# Interface mutations in a minibinder designed against a bacterial protein

The target is a bacterial large polyvalent protein-associated domain-containing protein, possibly a single domain of it. Its site is a helical surface bordered by loops, with aromatic and aliphatic side chains set among several arginines.

Target sequence: MNGMNKTEGMTVEEVMRRDKRFRYMLLARLQSDCEYYLGFGNRSTGRLWAGDEARQIEWMTRLYDGFPEDEKPRWLTREEIAEYANRMLVDR

Starting sequence of the 90-residue minibinder: NKELLKAMDENLDLMLEPPGPVPPPTKEEMKFFGRQAAEKTEAMFDNAVDDPEDKKIVKKYAKRILRVFKKAIKSGDYDVEKAIEEIKNQ

Folding the sequences together gives this model.
């Protein structure tokens, strides 16, 4: 049990059962990975938590949509997720 | 206070742990990782606490992240895992 990291291959179902703070933290990590990928990471997928572009955006969207509107993070908008999706999936 | 620090330590792990084997970071990657970790920690936790003293703790933690990464960069020690442990032990 304690031999596994906090981020070992979790399913979406497992993540959605975690407390709100953990879900914010994972969402922030997913965003940071996108910034790396689109910046000097030169579109490398090696640091993407979700493994590839499509999965990364899927995870971000599902975590974001899983928050009620009054609990959405103040540091990430739906428009920004759409922008990441466009830049990572469409404008390759 | 103690629970807040524990939460920020857990966030640090989640923010900086690579999903699998990665090459050692470059100087520019170290700068990026330090900046992102500090900015996200402050953004998430400053909004999560109401007590002005807790807000000070959050800001101090964010500054600690930047200080440790700056020191590592200056000494050429491009080791994110070592930086994480140093931040947690301050």
């Amino acid at each position: 049990m304690n031999g596994m990291n906090k981020t070992e291959g979790m399913t979406v179902e497992e993540v959605m059962r975690r407390d709100k703070r953990f879900r914010y933290m994972l969402l922030a990590r997913l965003q940071s990975d996108c910034e790396y990928y689109l910046g000097f990471g030169n579109r490398s997928t090696g640091r993407l938590w979700a493994g590839d572009e499509a999965r990364q955006i899927e995870w971000m969207t599902r975590l974001y949509d899983g928050f009620p509107e009054d609990e959405k993070p103040r540091w990430l908008t739906r428009e920004e997720i759409a922008e990441y999706a466009n830049r990572m999936l469409v404008d390759r | 206070n103690k629970e807040l620090l524990k939460a920020m330590d857990e966030n640090l792990d989640l923010m900086l742990e690579p999903p699998g084997p990665v090459p050692p970071p470059t100087k520019e990657e170290m700068k990026f990782f330090g900046r992102q970790a500090a900015e996200k920690t402050e953004a998430m936790f400053d909004n999560a606490v109401d007590d002005p003293e807790d807000k000070k703790i959050v800001k101090k933690y964010a500054k600690r992240i930047l200080r440790v990464f700056k020191k590592a960069i200056k000494s050429g020690d491009y080791d994110v895992e070592k930086a994480i442990e140093e931040i947690k032990n301050q």

All structures and outcomes described here are computed predictions, not measurements. Each trial mutates the parent sequence, meaning the best design so far, and only an improvement replaces it. Target residues are labelled as such, and all others belong to the binder.

## 1. Glu29Phe/Phe33Tyr/Lys40His

In binder helix 2, Glu29 hydrogen-bonds to target Tyr36, Phe33 lies against target Tyr36 and Arg47, and Lys40 contacts target Ala28 and hydrogen-bonds to target Gln31. Predicted affinity is diminished versus the parent sequence.

Phe29 touches target Tyr36 without the hydrogen bond, Tyr33 has no stable contact, and His40 bonds to the backbone of target Ala28. Met15 also disengages, so several losses may contribute.

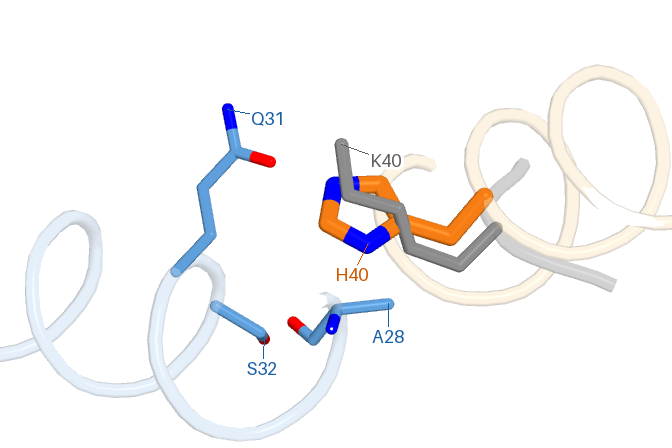
Lys40His beside target Ala28, Gln31 and Ser32, with the old side chain gray, the new one orange and target residues blue. Throughout, dashed lines are the polar contacts of just the one model drawn; a bond that most other predictions lack is treated as absent in the text.

## 2. Glu28Asp/Lys40His

Glu28 grazes target Phe40, while Lys40 spans target Ala28 and Gln31. Following these mutations, the binder is expected to bind much less tightly.

Asp28 settles against target Phe40, and His40 touches target Ala28 and Trp75 while keeping the bond to target Gln31. These contacts do not explain the drop, although His40 is common to both weakened variants.

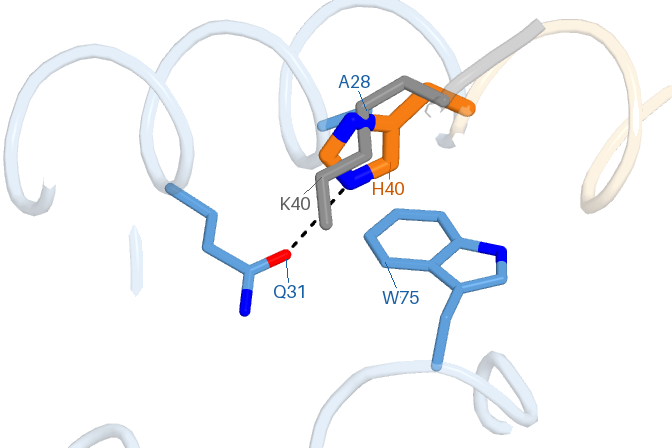
Lys40His with target Ala28, Gln31 and Trp75.

## 3. Leu14Trp/Gln36Ala/Ala43Phe

Leu14, in helix 1, nestles among target Thr7, Met25 and Leu26. Gln36 meets target Ser32, and Ala43 meets target Trp75. The modelled interaction suffers greatly.

The binder can no longer be placed reliably. Bulky rings at two already packed positions may prevent a close fit, but no mutation is isolated.

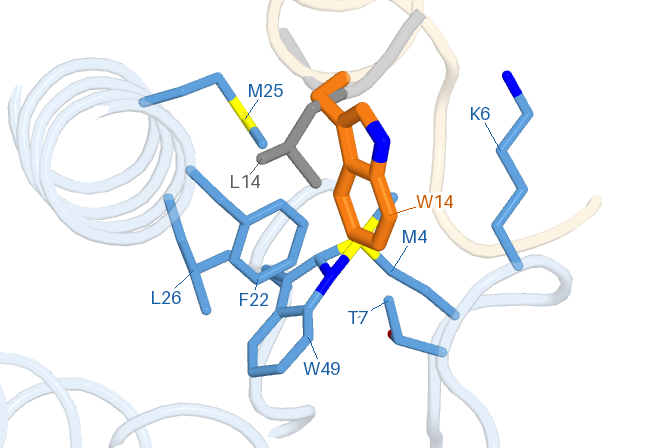
Leu14Trp amid target Thr7, Phe22, Met25 and Leu26.

## 4. Glu3Thr/Phe32Leu

Glu3, in helix 1, brushes target Arg21, and Phe32, in helix 2, rests on target Glu35, Tyr36 and Phe40. Predicted affinity is sharply diminished.

Thr3 makes no lasting contact, Leu32 falls short of target Glu35, and Ala43 leaves target Trp75. In this parent sequence, the ring at position 32 may help seat the helix.

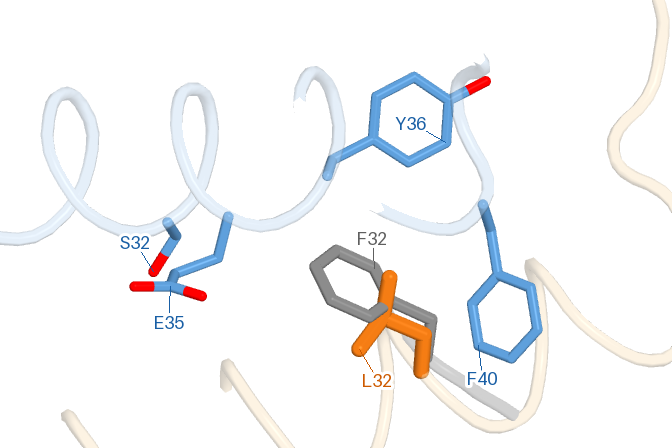
Phe32Leu with target Ser32, Glu35, Tyr36 and Phe40.

## 5. Glu29Leu/Gln36Thr

Glu29 hydrogen-bonds to target Tyr36, and Gln36 leans on target Ser32. With these mutations, the binder is predicted to bind about as tightly as the parent sequence, which is kept.

Leu29 contacts target Tyr36 and Phe40, and Thr36 hydrogen-bonds to target Ser32. These gains may offset the loss of the Glu29 bond and of the contact between Phe33 and target Tyr36.

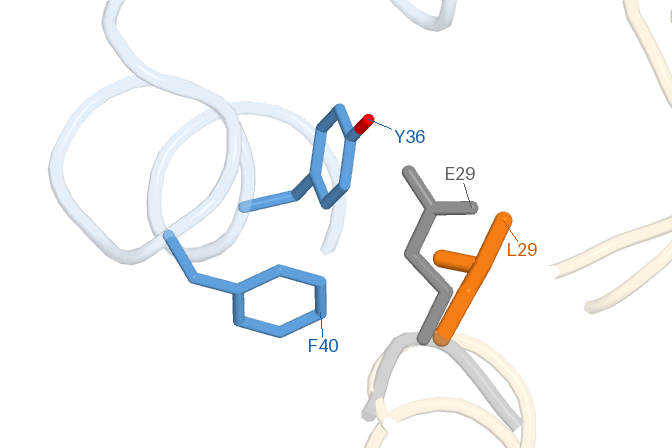
Glu29Leu beside target Tyr36 and Phe40.

## 6. Met15Ile/Pro19Val

Met15, in helix 1, covers target Ala28 and Arg29, and Pro19, in the following loop, sits against target Arg47 and Trp49. The computed interaction is essentially unaffected.

Ile15 touches target Arg29 and Ser32 and bonds through its backbone to target Arg47, perhaps compensating for Val19, which only skims the surface.

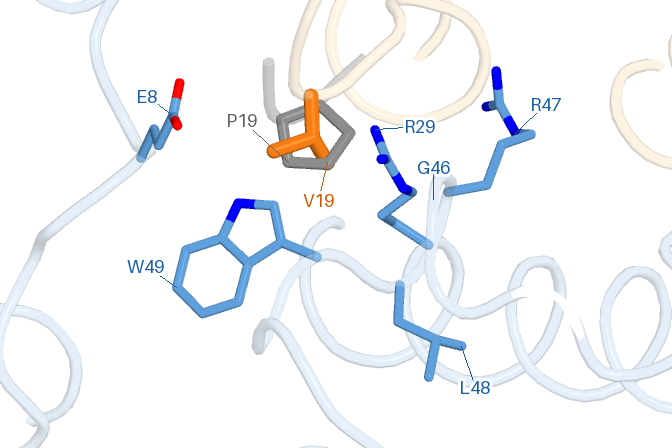
Pro19Val near target Arg29, Gly46, Arg47 and Trp49.

## 7. Asn11Lys/Asp13Asn/Glu17Ala

In helix 1, Asn11 contacts target Met25 and Asp13 grazes target Lys6. The backbone of loop residue Glu17 bonds to target Arg29. Predicted affinity falls far below that of the parent sequence.

Lys11 and Ala17 preserve their predecessors' contacts, and Asn13 reaches target Met4. Charge is a possible cause, since adding a lysine and removing two acids may suit this arginine-rich site poorly.

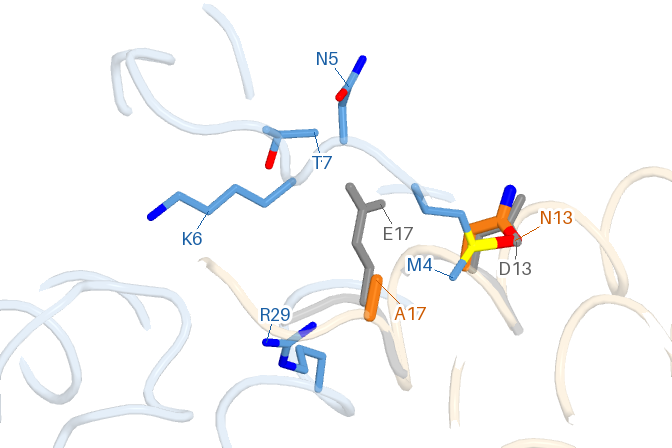
Glu17Ala and Asp13Asn with target Met4, Lys6, Thr7 and Arg29.

## 8. Glu29Leu/Phe32Asp

Glu29 and Phe32 both engage target Tyr36, and Phe32 also meets target Glu35 and Phe40. After these mutations, the binder is expected to bind far less tightly.

No reliable bound arrangement emerges. Because Leu29 is tolerated in trial 5, suspicion falls on Asp32, which would put a carboxylate beside aromatic rings and the like-charged target Glu35.

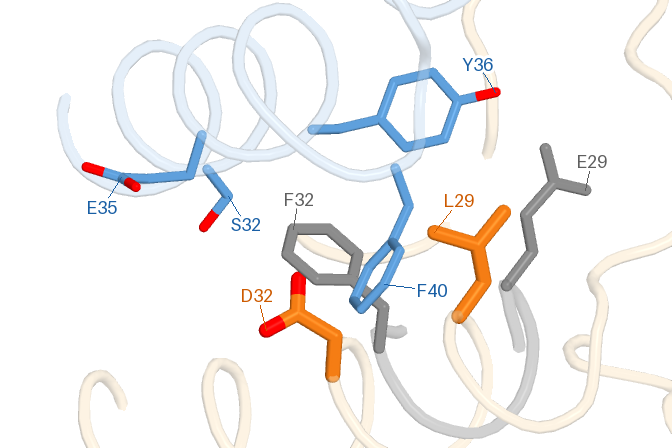
Phe32Asp and Glu29Leu with target Glu35, Tyr36 and Phe40.

## 9. Ala7Glu/Val22His/Phe32Trp

Ala7, in helix 1, touches target Arg21, loop residue Val22 brushes target Gly46 and Arg47, and Phe32 covers target Glu35, Tyr36 and Phe40. The predicted interaction is little changed.

Glu7 forms a salt bridge with target Arg21 and Trp32 keeps the ring's partners, while His22 lies free and Lys40 leaves target Ala28. A larger aromatic thus appears acceptable at position 32.

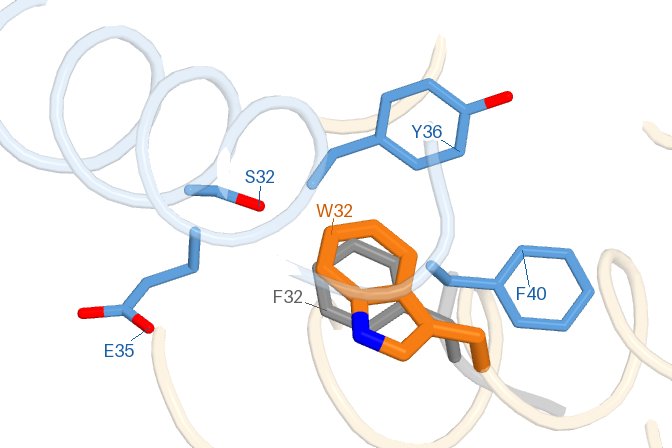
Phe32Trp beside target Glu35, Tyr36 and Phe40.

## 10. Glu10Asp/Phe45Ile

Glu10, in helix 1, lightly touches target Met25, and Phe45, in helix 2, lies on target Arg21. Predicted affinity is improved, and this variant becomes the parent sequence.

Neither new side chain holds a steady contact. Met15 gains target Met25, Asn47 gains target Tyr24, and Met44 trades target Tyr24 and Trp75 for target Arg21, which Ala7 releases. The benefit may arise indirectly from this repacking.

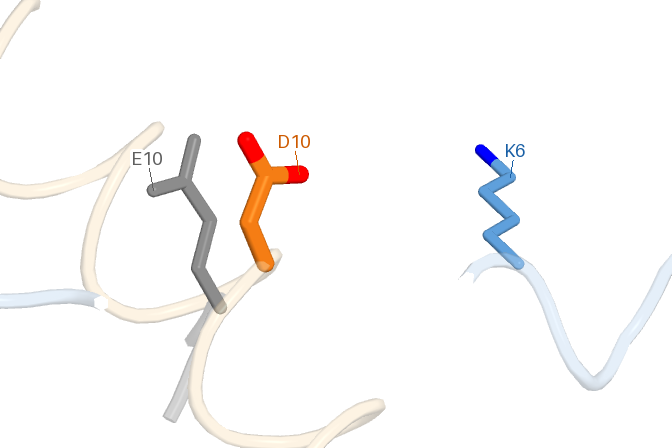
Glu10Asp with target Lys6.

## 11. Pro19Leu/Val22Glu/Lys40Met

Pro19 rests on target Gly46, Arg47 and Trp49, Val22 grazes the same loop, and Lys40 hydrogen-bonds to target Gln31. Following these mutations, the binder is predicted to bind less tightly.

Leu19 stays on that loop, and Glu22 forms a salt bridge with target Arg47. Met40 contacts target Ala28 and Ser32 but lacks lysine's hydrogen-bonding amine, and Met15 leaves target Ala28 and Arg29. These losses may outweigh the new bridge.

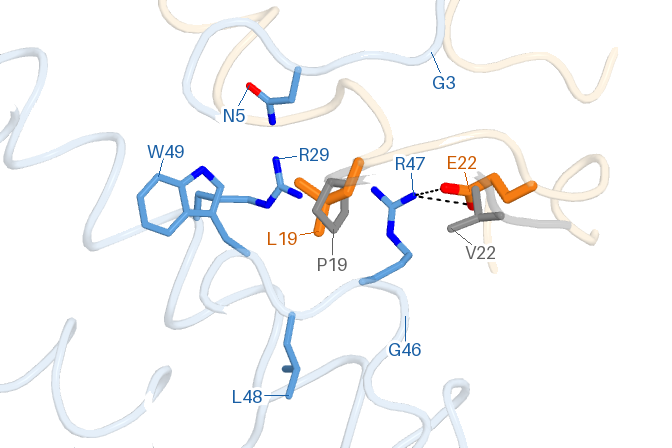
Pro19Leu and Val22Glu near target Gly46, Arg47, Leu48 and Trp49.

## 12. Asn47Glu/Ala48Gly

Late in helix 2, both residues touch target Tyr24, and Ala48 also engages target Arg21 through packing and a backbone hydrogen bond. The modelled interaction suffers.

Glu47 contacts target Tyr24, Pro73 and Trp75 and bonds to the backbone of target Arg74, but Gly48 disengages. Glycine plausibly costs both packing and helix stability.

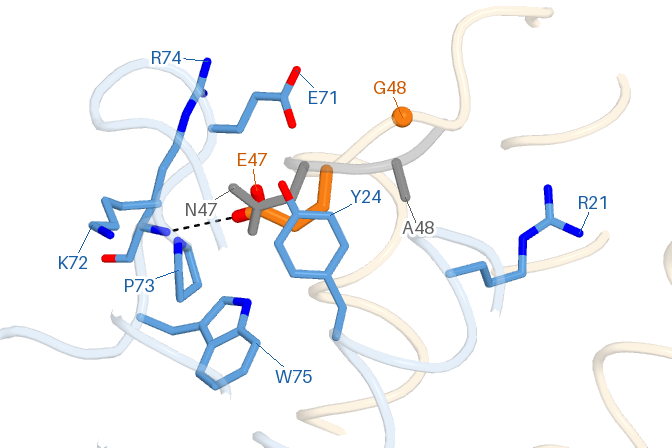
Asn47Glu and Ala48Gly with target Arg21, Tyr24, Pro73, Arg74 and Trp75.

## 13. Pro23Phe/Phe32Val/Thr41Phe

Loop residue Pro23 has no stable partner, Phe32 covers target Glu35, Tyr36 and Phe40, and Thr41, in helix 2, skims target Met25. Computed affinity is greatly diminished.

Phe23 remains free, Phe41 meets target Met25, and Val32 retains only target Phe40. Gln36 and Ala48 lose their hydrogen bonds, suggesting that helix 2 sits less well.

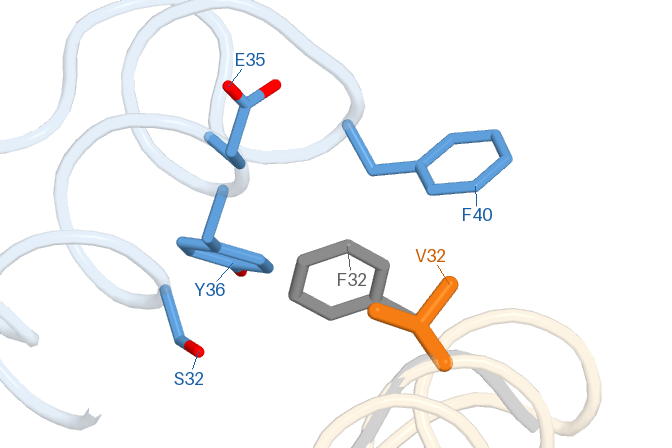
Phe32Val beside target Glu35, Tyr36 and Phe40.

## 14. Glu29Asp/Ala48Leu

Glu29 bonds to target Tyr36, and Ala48 lies against target Arg21 and Tyr24. With these mutations, the binder is expected to bind more tightly, and both are carried forward.

Asp29 preserves the hydrogen bond. Leu48 gives up a backbone bond but spans target Lys20, Arg21 and Tyr24, while Ala7 regains target Arg21. Leucine probably suits the tyrosine ring and the aliphatic stems of the basic residues, although its effect is not isolated.

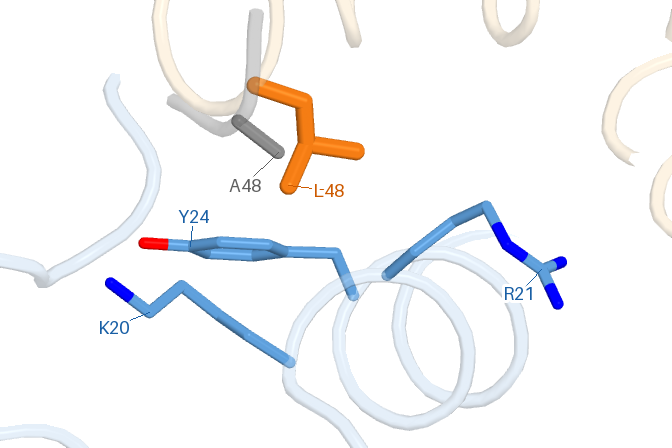
Ala48Leu with target Lys20, Arg21 and Tyr24.

## 15. Gln36Ser/Met44Val/Ile45Phe

Along helix 2, Gln36 hydrogen-bonds to target Ser32, Met44 now contacts target Tyr24, Met25 and Trp75, and Ile45 has no steady partner. The predicted interaction benefits, making this variant the parent sequence.

Ser36 keeps the bond, Val44 holds target Tyr24 and Trp75, and the restored Phe45 covers target Arg21 and Met25. Lys40 exchanges its bond to target Gln31 for a salt bridge with target Glu35. The shorter Val44 may leave room for the neighbouring ring.

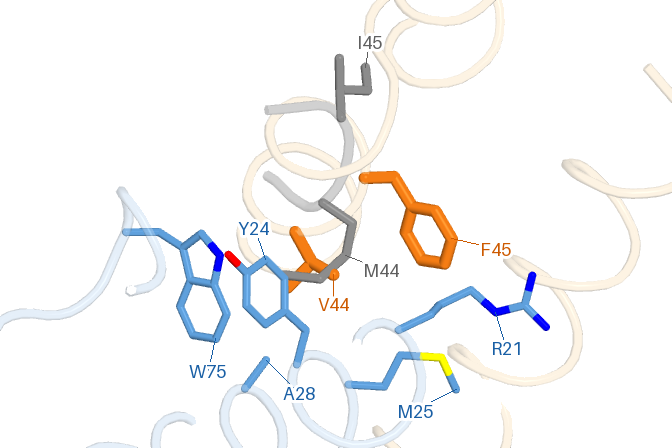
Met44Val and Ile45Phe among target Arg21, Tyr24, Met25 and Trp75.

## 16. Met15Ser/Ser36Thr/Ala43Leu

Met15 lies over target Ala28 and Arg29, Ser36 bonds to target Ser32, and Ala43 touches target Trp75. Predicted affinity is diminished.

Leu43 keeps its partner, but Ser15 and Thr36 make only glancing contact, the Lys40 salt bridge breaks, and Phe45 leaves target Met25. Serine may be too small to replace Met15, and the lost polar bonds may add to the cost.

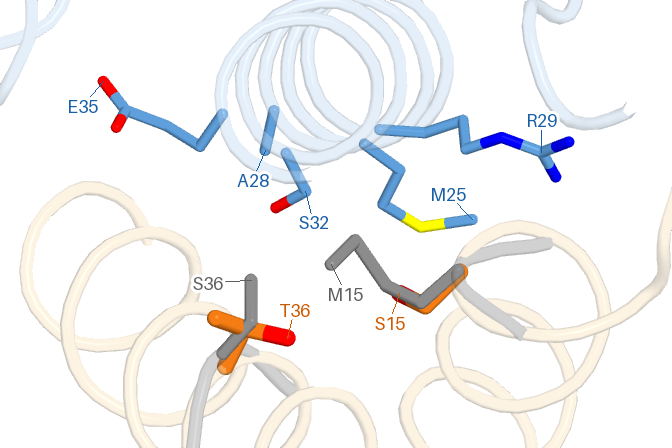
Met15Ser and Ser36Thr with target Ala28, Arg29, Ser32 and Glu35.

## 17. Lys6Asn/Phe32Ser

Lys6, in helix 1, makes no lasting contact, whereas Phe32 rests on target Glu35, Tyr36 and Phe40. Following these mutations, the binder is predicted to bind about as tightly as the parent sequence.

Asn6 stays free, Ser32 merely brushes the target rings, and Phe45 leaves target Met25. The contacts do not explain this tolerance. Gains elsewhere in helix 2 may have reduced reliance on Phe32.

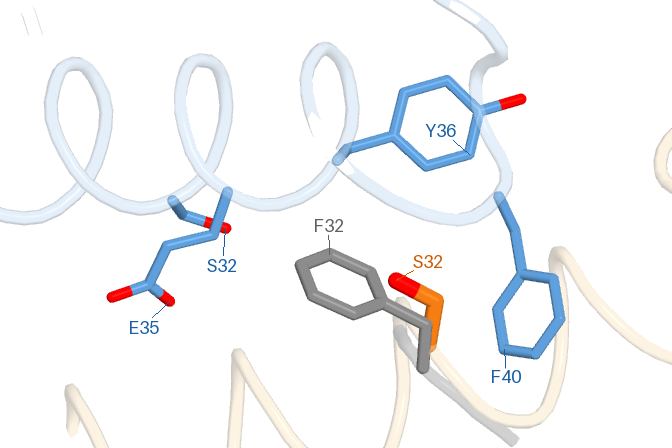
Phe32Ser near target Glu35, Tyr36 and Phe40.

## 18. Glu17Lys/Glu81Phe

Glu17 bonds through its backbone to target Arg29, and Glu81, in helix 4, has no stable target contact. The modelled interaction is essentially unaffected.

Lys17 keeps the bond, which needs no particular side chain, and Phe81 remains unengaged. Tolerance of this charge reversal suggests that the loss in trial 7 owes more to position 11 or 13.

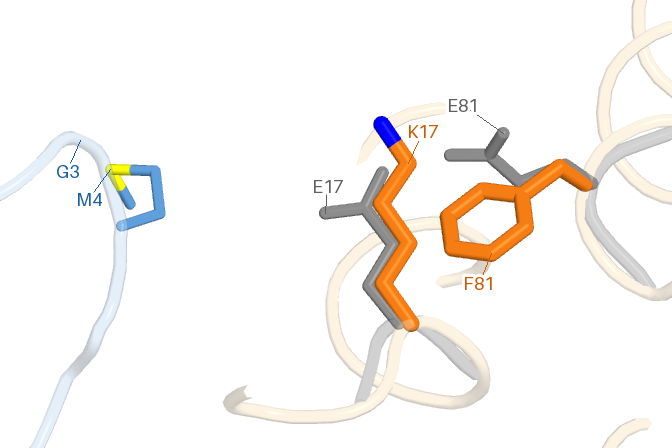
Glu17Lys and Glu81Phe with target Gly3 and Met4.

## 19. Met15Gln/Pro19Tyr

Met15 contacts target Ala28 and Arg29, and Pro19 contacts target Gly46, Arg47 and Trp49. Predicted affinity is retained, and the parent sequence stands.

Gln15 packs as methionine does and adds hydrogen bonds to the backbone of target Met25 and Arg29. Tyr19 shifts to target Glu8 and Trp49, and Phae45 leaves target Met25, so gains and losses may cancel.

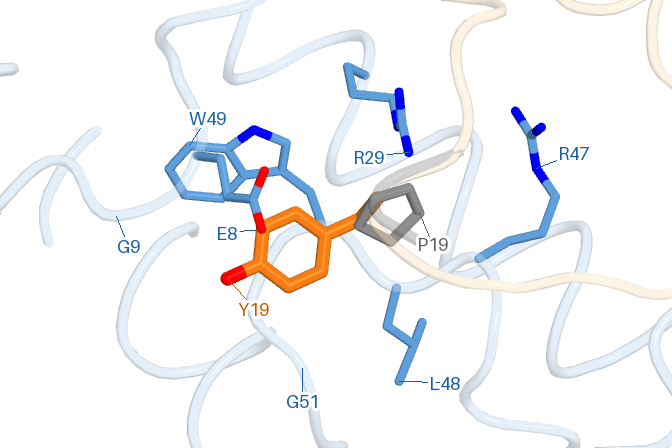
Pro19Tyr near target Glu8, Arg47 and Trp49.

## Final design and interface preferences

The best design, from trial 15, carries Glu10Asp/Glu29Asp/Gln36Ser/Met44Val/Ala48Leu. It is predicted to bind far better than the start, with a confidently modelled interface.

Final sequence: NKELLKAMDDNLDLMLEPPGPVPPPTKEDMKFFGRSAAEKTEAVFDNLVDDPEDKKIVKKYAKRILRVFKKAIKSGDYDVEKAIEEIKNQ

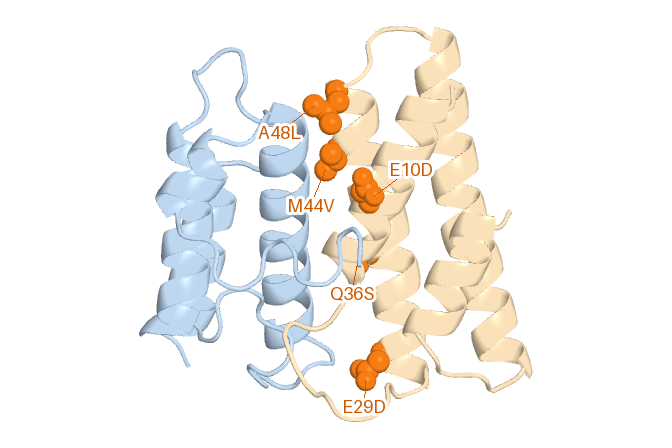
The final complex, with the target pale blue, the binder pale orange and side chains that differ from the start as orange spheres.

The predictions favor an interface carried by helices 1 and 2 and their connecting loop. Leu14 and a sizeable side chain at position 15 (methionine, isoleucine or glutamine) pack around target Met25 and Arg29, while the backbone at positions 14, 16 and 17 bonds to target Arg29 and Arg47. Positions 17 and 19 tolerate varied side chains.

In helix 2, the favored combination has short polar residues at 29 and 36 for target Tyr36 and Ser32, and Lys40 for target Glu35. Compact Ala43 and Val44 face target Trp75, Asn47 hydrogen-bonds nearby, and the larger hydrophobic Phe45 and Leu48 cover the surface around target Arg21. An aromatic at 32 is the safer choice, although serine is tolerated in the best design.

Because mutations come in groups, individual liabilities remain inferences. The predictions disfavor variants with an acid or an aliphatic residue at 32, bulky rings at 14 and 43, histidine or methionine at 40, serine at 15, glycine at 48, or a more positive charge around 11 and 13.